# Recognition of a helical surface on a YCII-related protein by a nanobody

A helical surface poses an awkward chemical problem. Most of its backbone hydrogen bonds are already satisfied, so a partner must fit a mixture of nonpolar and charged side chains while compensating any polar group that it takes out of water. Here the surface belonged to a YCII-related domain-containing protein from Lactobacillales, and the binder was a nanobody (VHH).

Target sequence, possibly one domain of the protein: MNLFIATLKTQTRYTESEAFQQAKNIHADYYKALIPQGKFLMSGPALTEAGEFDGGIFVFRVESREVAKGIMAHDPLVQAGFSNYSLMEFNPILKHPALEAIFRIG

Starting nanobody: QVQLVETGGGLVQAGGSLRLSCAASGNISGIPLHGWFRQAPGKQRELVAAIYKTGSTIYADSVKGRFTISRDNTKGSVYLQMNSLKPEDTAVYYCAARVLIPGGELEWYWGRGTQVTVSS

Co-folded model of the target and the binder:
Amino acid sequence: MNLFIATLKTQTRYTESEAFQQAKNIHADYYKALIPQGKFLMSGPALTEAGEFDGGIFVFRVESREVAKGIMAHDPLVQAGFSNYSLMEFNPILKHPALEAIFRIG
Amino acid sequence: QVQLVETGGGLVQAGGSLRLSCAASGNISGIPLHGWFRQAPGKQRELVAAIYKTGSTIYADSVKGRFTISRDNTKGSVYLQMNSLKPEDTAVYYCAARVLIPGGELEWYWGRGTQVTVSS
Repeated sequence: MNLFIATLKTQTRYTESEAFQQAKNIHADYYKALIPQGKFLMSGPALTEAGEFDGGIFVFRVESREVAKGIMAHDPLVQAGFSNYSLMEFNPILKHPALEAIFRIG
Repeated sequence: QVQLVETGGGLVQAGGSLRLSCAASGNISGIPLHGWFRQAPGKQRELVAAIYKTGSTIYADSVKGRFTISRDNTKGSVYLQMNSLKPEDTAVYYCAARVLIPGGELEWYWGRGTQVTVSS
């Protein structure tokens, strides 16, 4: 199991559209359904220096980059073309001892 | 490869109805999202409606309540029922599929389009 960090960015022209708001609800349900599978660790808004929304960040613990790509490619916002994602593998070498069991890879 | 062919466009009076059909052929199994887009002269192509593999649907605000997207899973066909048509609905309507291609990238596949003209 490896850690992957995904960033999700919504194209500005869609942020006020009704179709985007509908897809956002479907997107929320998509990730909620992944929680019981143990592959999804956390997500939240990324914020600018001024404290404004600057996309979403997602952290997965999955067996491969291909699995992480599959999760992000099936995100309803990505599917509809409203949002793009980036993905990077993350190896937490220096970490707080309380996180050791969480970030320990298999 | 996926090929999409639209039918059902035409000329209709305001308040009328049309049903657009999209026949999909090729490797269509597991397509995660099908949709309809439209483009009026001088405007950008815009999403009209889409249906996810799960059956969930999304609609542009301008068509919500008047248009209905549906899918025939046995034929792999997608439909757009357009009711209470307005002159503002005049456009070329494109069937679209969101396809995951080898290498993990997502692409849009487009039909050639069908003209819908709504007269006053």

All structures and changes in binding came from computation, not experiment. Residues are numbered sequentially along each chain, rather than by an antibody scheme, and CDR1, CDR2 and CDR3 are the nanobody's variable loops. Each mutant was made from, and compared with, the best design so far, called the reference.

## CDR2 and the surface around the target's Gln22 and Ile26

The first mutant was Tyr59His + Trp108Gln. In CDR2, the backbone of Tyr59 had hydrogen-bonded to the target's Gln22, while Trp108 in CDR3 had rested on the target's Ala80. The predicted result was much poorer binding, and the starting design was kept. No bound arrangement could be modelled reliably. Losing the broad indole surface was a plausible cause, but the two replacements were not separated.

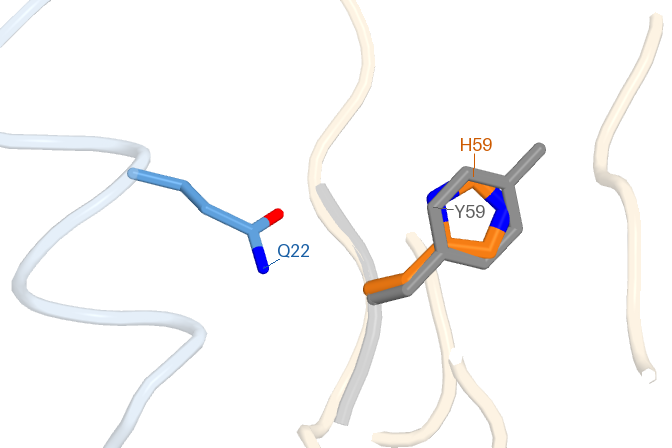
Tyr59His beside the target's Gln22, with the old side chain in gray, the new one in orange and the target in blue. The close-ups each come from a single predicted structure, whose polar contacts are dashed; the description keeps to bonds found in a majority of the models.

Tyr52Phe removed the hydroxyl from a CDR2 residue that had lain against the target's Ile26 and Pro76 and hydrogen-bonded to the Pro76 backbone. Against the reference, this mutant was predicted to be a better binder, and it became the new reference. Phe52 lost the hydrogen bond but kept the packing and also touched the target's Gln79. The bond may have been worth less than the cost of stripping water from the hydroxyl in a largely nonpolar setting.

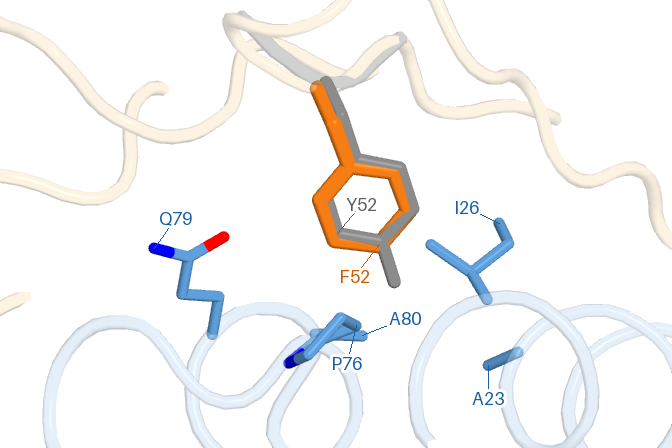
Tyr52Phe among the target's Ala23, Ile26, Pro76, Gln79 and Ala80.

Phe52Gly + Ile58Asn exchanged that ring for glycine and put an amide at a CDR2 position that had contacted the target's Gln22, Ala23 and Phe82. Computed affinity was sharply lowered, and the pair was discarded. The mutant could not be placed on the target with confidence. Both replacements removed nonpolar surface, so either or both could have been responsible.

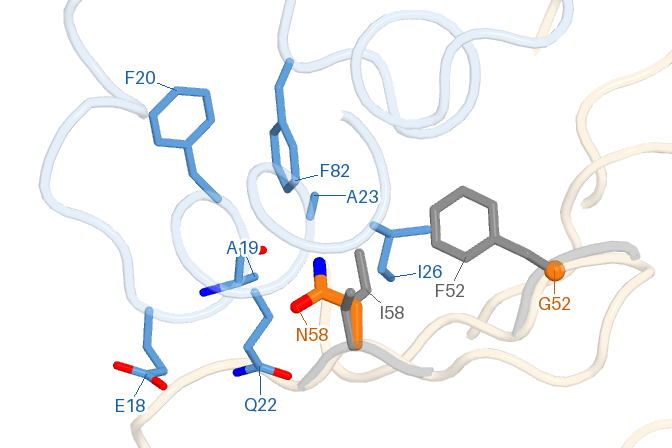
Phe52Gly + Ile58Asn laid onto the reference pose, near the target's Gln22, Ala23, Ile26 and Phe82.

Leu33Pro + Phe52Pro introduced proline into both CDR1 and CDR2. Leu33 had touched the target's Gln79 and Ala80, adjoining the patch covered by Phe52. In the predictions, this mutant performed far worse than the reference and was dropped. It gave no dependable complex. Proline restricts the backbone and lacks an amide hydrogen, so distortion of either loop may have compounded the loss of the ring.

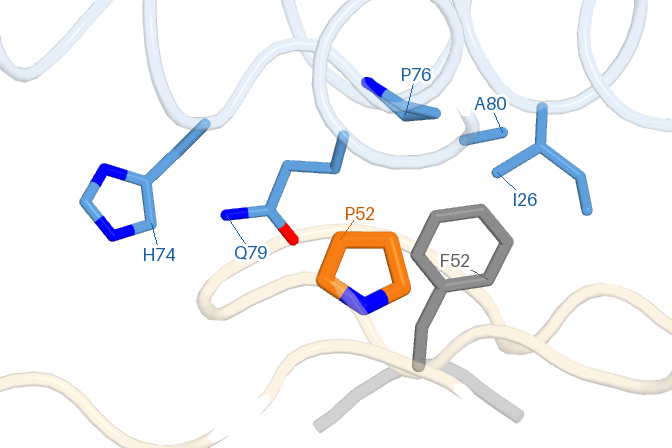
Phe52Pro with the target's Ile26, His74, Pro76, Gln79 and Ala80.

Ser56Pro changed a CDR2 residue that had leaned on the target's Ile26. Predicted binding was essentially unaffected, and serine stayed in the reference. Pro56 touched the same isoleucine, which suggested that the serine hydroxyl was dispensable and that this part of the loop could accommodate a constrained backbone.

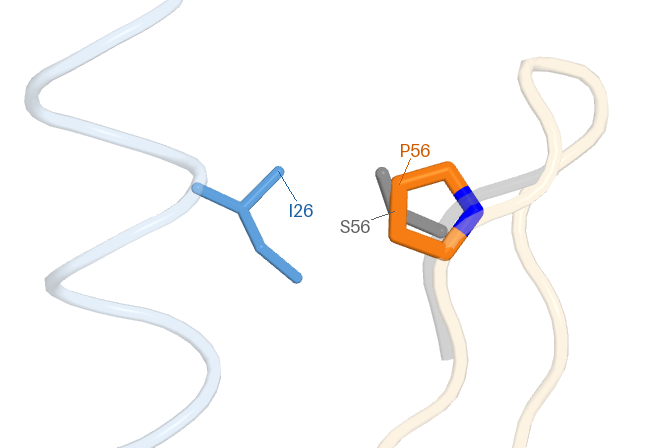
Ser56Pro beside the target's Ile26.

Phe52Leu put a branched aliphatic group where the ring had met the target's Ile26, Pro76 and Gln79. It was predicted to leave the nanobody a much poorer binder, so phenylalanine remained. No convincing bound structure emerged. Hydrophobicity alone was apparently insufficient, perhaps because leucine lacks the reach and flat face of an aromatic ring.

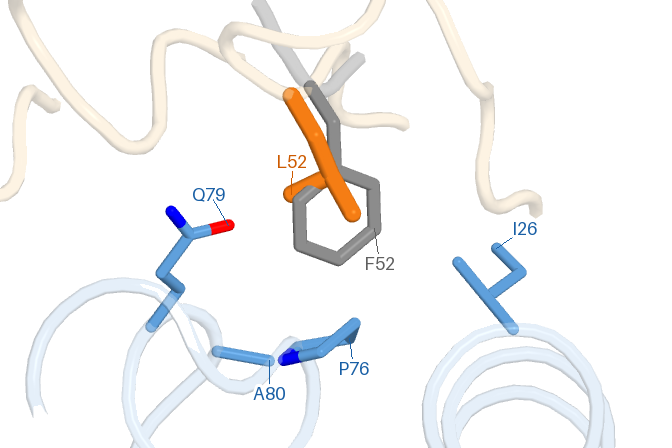
Phe52Leu with the target's Ile26, Pro76, Gln79 and Ala80.

Ile58Trp enlarged the side chain that had sat against the target's Gln22, Ala23 and Phe82. Relative to the reference, modelled affinity fell steeply, and isoleucine was retained. The mutant's position on the target was unresolved. A rigid indole was probably too large for a space that suited isoleucine, and may have held the neighbouring binder residues away from the helix.

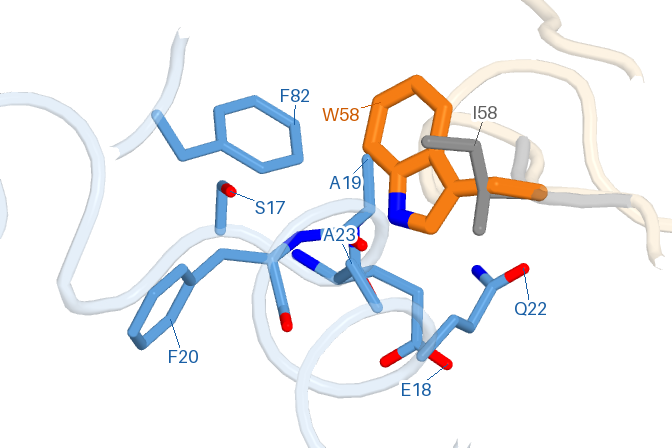
Ile58Trp laid onto the reference pose, near the target's Ala19, Gln22, Ala23 and Phe82.

Phe52Val offered the target's Ile26, Pro76 and Gln79 a short, beta-branched side chain in place of the ring. This mutant was computed to perform far worse than the reference and was set aside. It yielded no trustworthy contacts. As with leucine, a smaller aliphatic group seemed unable to span the two target helices that the ring had bridged.

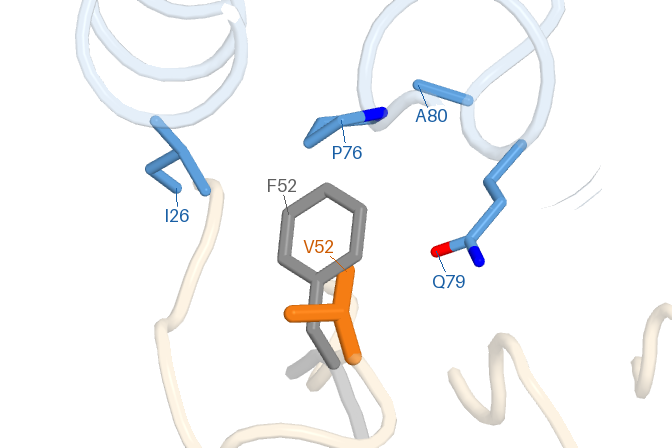
Phe52Val with the target's Ile26, Pro76, Gln79 and Ala80.

## CDR3 and the helix bearing the target's Lys69

Ser56Pro + Leu100Arg combined the proline next to the target's Ile26 with a replacement in CDR3, where Leu100 had only grazed the target's Ala73 and His74. The prediction was much poorer binding, and neither replacement was adopted. No reliable complex was obtained. Because Ser56Pro alone had been neutral in the same reference, suspicion fell on Leu100Arg. The leucine's marginal contacts did not explain so large a loss, although it may have supported the shape of the loop.

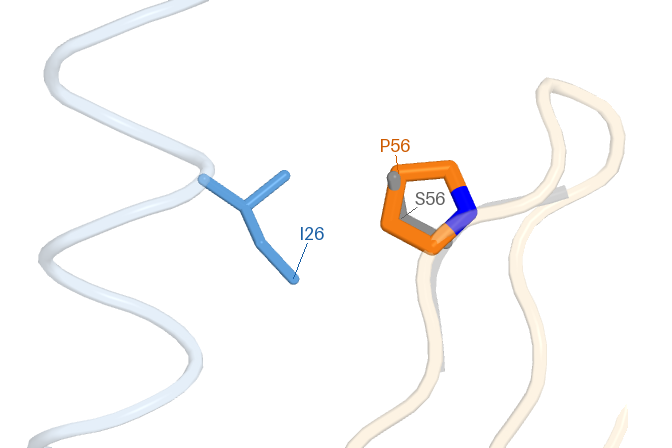
Ser56Pro, one replacement of the pair, next to the target's Ile26.

Phe52Met + Gly103Val replaced the ring lying on the target's Ile26, Pro76 and Gln79, together with a CDR3 glycine whose backbone had hydrogen-bonded to the target's Lys69. Against the reference, the mutant was predicted to be a far poorer binder and was rejected. Its binding geometry remained uncertain. Flexible methionine may have been a poor substitute for the ring, or valine may have disfavoured a turn open to glycine.

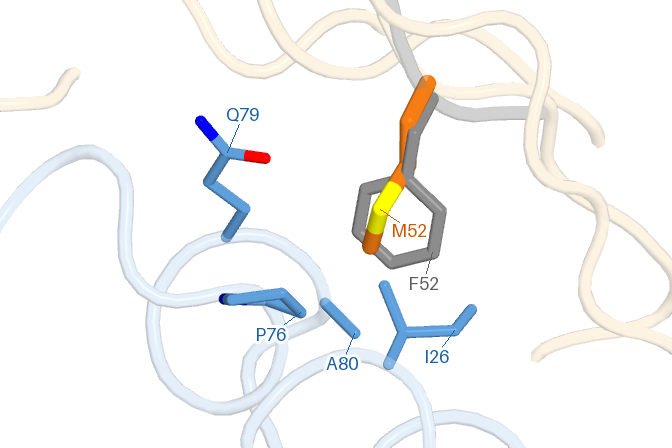
Phe52Met with the target's Ile26, Pro76, Gln79 and Ala80.

Gly104Asn added an amide side chain at a CDR3 position that had made only glancing contact with the target's Ala73 and Tyr85. Predicted affinity was raised, and this mutant, carrying Phe52 and Asn104, became the reference. Asn104 hydrogen-bonded to the backbone of the target's Glu66 and settled against its Lys69 and Gly70. The gain probably came from engaging this helix more closely, where the target's glycine left the backbone accessible to a short polar group.

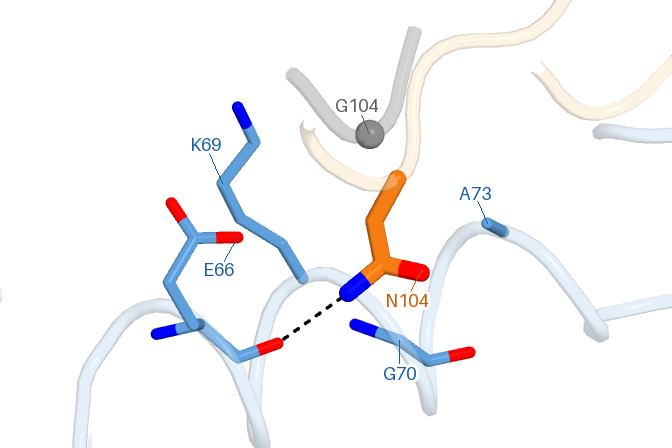
Gly104Asn with the target's Glu66, Lys69, Gly70 and Ala73.

## CDR1 and the other loops around the target's Gln79

His34Arg altered a CDR1 residue that had made no consistent contact with the target. The mutant was predicted to perform on par with the reference, and histidine was kept. Arg34 likewise found no lasting partner, so its extra length and charge presumably had little to act on.

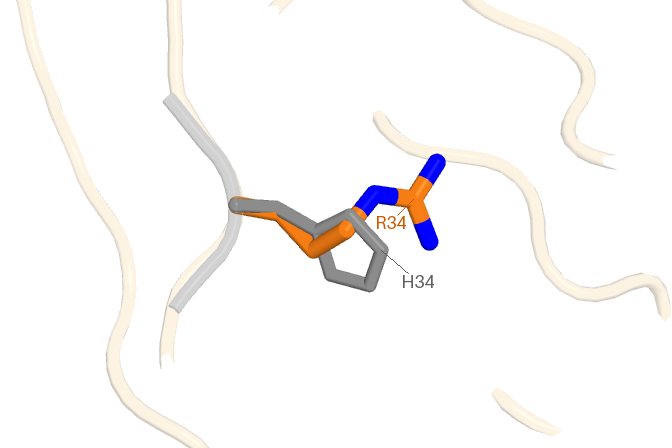
His34Arg, with no target residue near enough to be drawn.

Arg98Thr + Glu105Asn neutralized two charges in CDR3. Arg98 had hydrogen-bonded to the backbone of the target's Val78 and Gln79 while lying along Gln79, and Glu105 had formed a salt bridge with the target's Lys69. Computed binding was much poorer, and the reference stood. The mutant had no well-defined bound position. Threonine was probably too short to reach the carbonyls at the helix end, and asparagine could not form an ion pair, but the share of each in the loss was unknown.

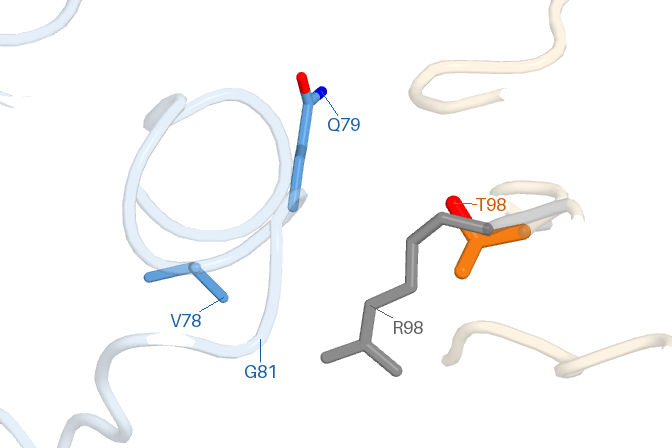
Arg98Thr laid onto the reference pose, near the target's Val78, Gln79 and Gly81.

Leu33Phe enlarged a CDR1 side chain that, in this reference, had touched the target's Ala80. It was predicted to leave binding about unchanged and was not carried forward. Phe33 reached the target's Gln79 as well as Ala80. There seemed to be room for the ring, but the wider contact brought no evident benefit.

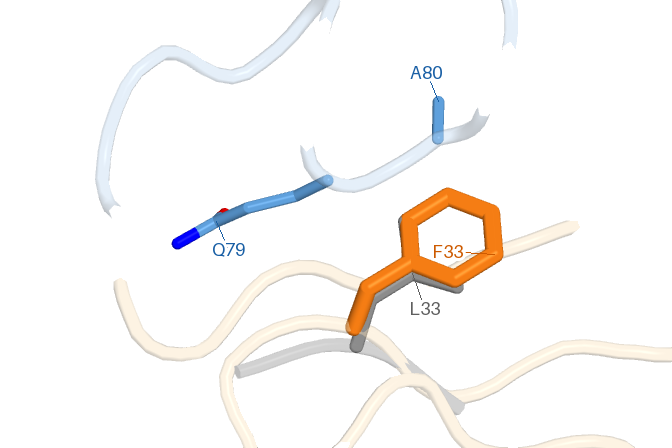
Leu33Phe beside the target's Gln79 and Ala80.

Pro32Lys + Ser56Pro removed a proline from CDR1 and added one to CDR2, at positions that had contacted the target's Gln79 and Ile26, respectively. Relative to the reference, modelled affinity rose, and both replacements were carried forward. Lys32 and Pro56 kept the same partners, so the contacts did not explain the gain. The earlier neutrality of Ser56Pro hinted at a role for Lys32, but that comparison had used an older reference, and Pro32Lys was never examined alone.

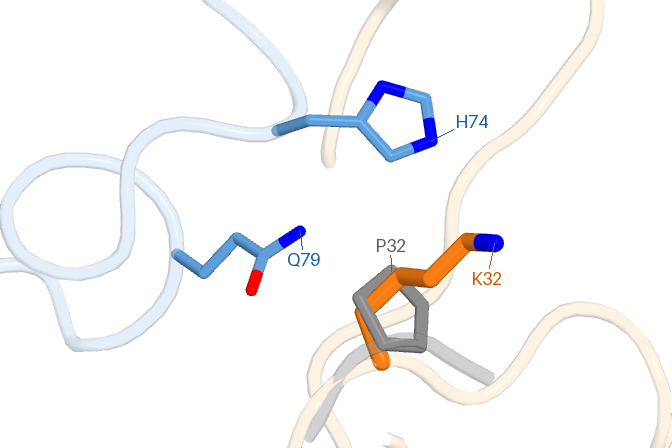
Pro32Lys near the target's His74 and Gln79.

Phe52Asp placed a carboxylate where the CDR2 ring of the new reference had rested on the target's Ile26 and Pro76. This mutant was predicted to perform far worse, and phenylalanine was retained. No credible complex could be modelled. Besides losing the aromatic surface, aspartate would probably have paid heavily for burying its charge against nonpolar side chains.

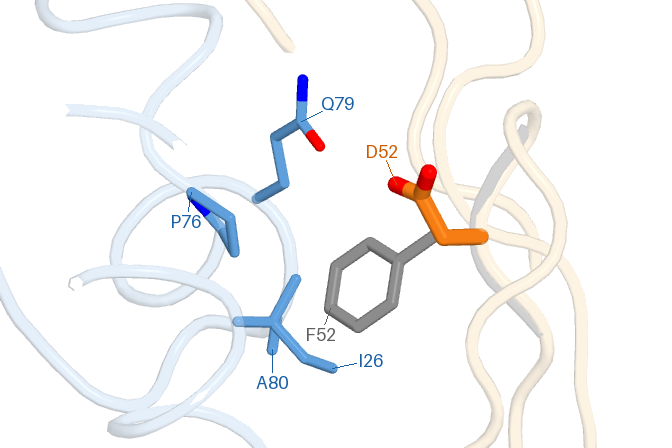
Phe52Asp laid onto the reference pose, near the target's Ile26, Pro76, Gln79 and Ala80.

## The interface as a whole

The best design carried Pro32Lys + Tyr52Phe + Ser56Pro + Gly104Asn. It was predicted to bind far better than the starting nanobody, and its interface was modelled with confidence.

Final nanobody: QVQLVETGGGLVQAGGSLRLSCAASGNISGIKLHGWFRQAPGKQRELVAAIFKTGPTIYADSVKGRFTISRDNTKGSVYLQMNSLKPEDTAVYYCAARVLIPGNELEWYWGRGTQVTVSS

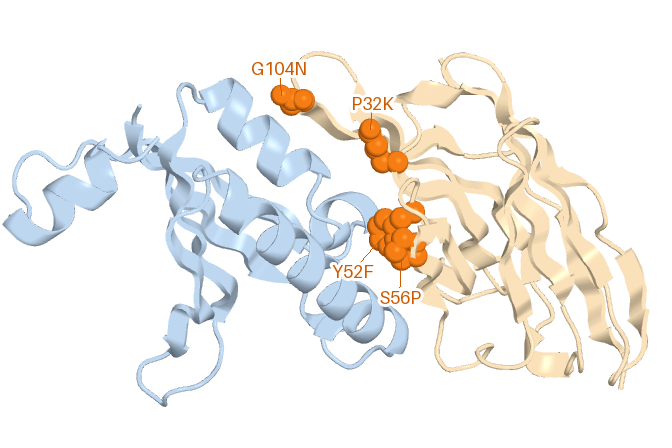
The final complex, with the target in pale blue, the binder in pale orange and the side chains that differ from the start as orange spheres.

The predictions favoured an aromatic ring at binder position 52, against the target's Ile26 and Pro76, with phenylalanine preferred to tyrosine. Nearby, they favoured the moderate nonpolar bulk of Ile58 against the target's Gln22, Ala23 and Phe82. The binder's Trp108 and Leu33 covered the target's Ala80, with phenylalanine tolerated at position 33, and Lys32 and Pro56 were favoured as a pair.

Around this packing, the preferred design made polar contacts, with the clearest evidence for Asn104 reaching the backbone of the target's Glu66. The binder's Arg98 engaged the helix end at Val78 and Gln79, and its Gly103 and Glu105 met the target's Lys69, although these were replaced only in double mutants. The framework salt bridge from Lys64 to the target's Glu18 went untested.

The predictions argued against aliphatic or acidic side chains at binder position 52, tryptophan at 58 and probably arginine at 100. Overall, they favoured nonpolar groups matched in shape to the surface, bordered by polar groups able to reach the target's exposed backbone.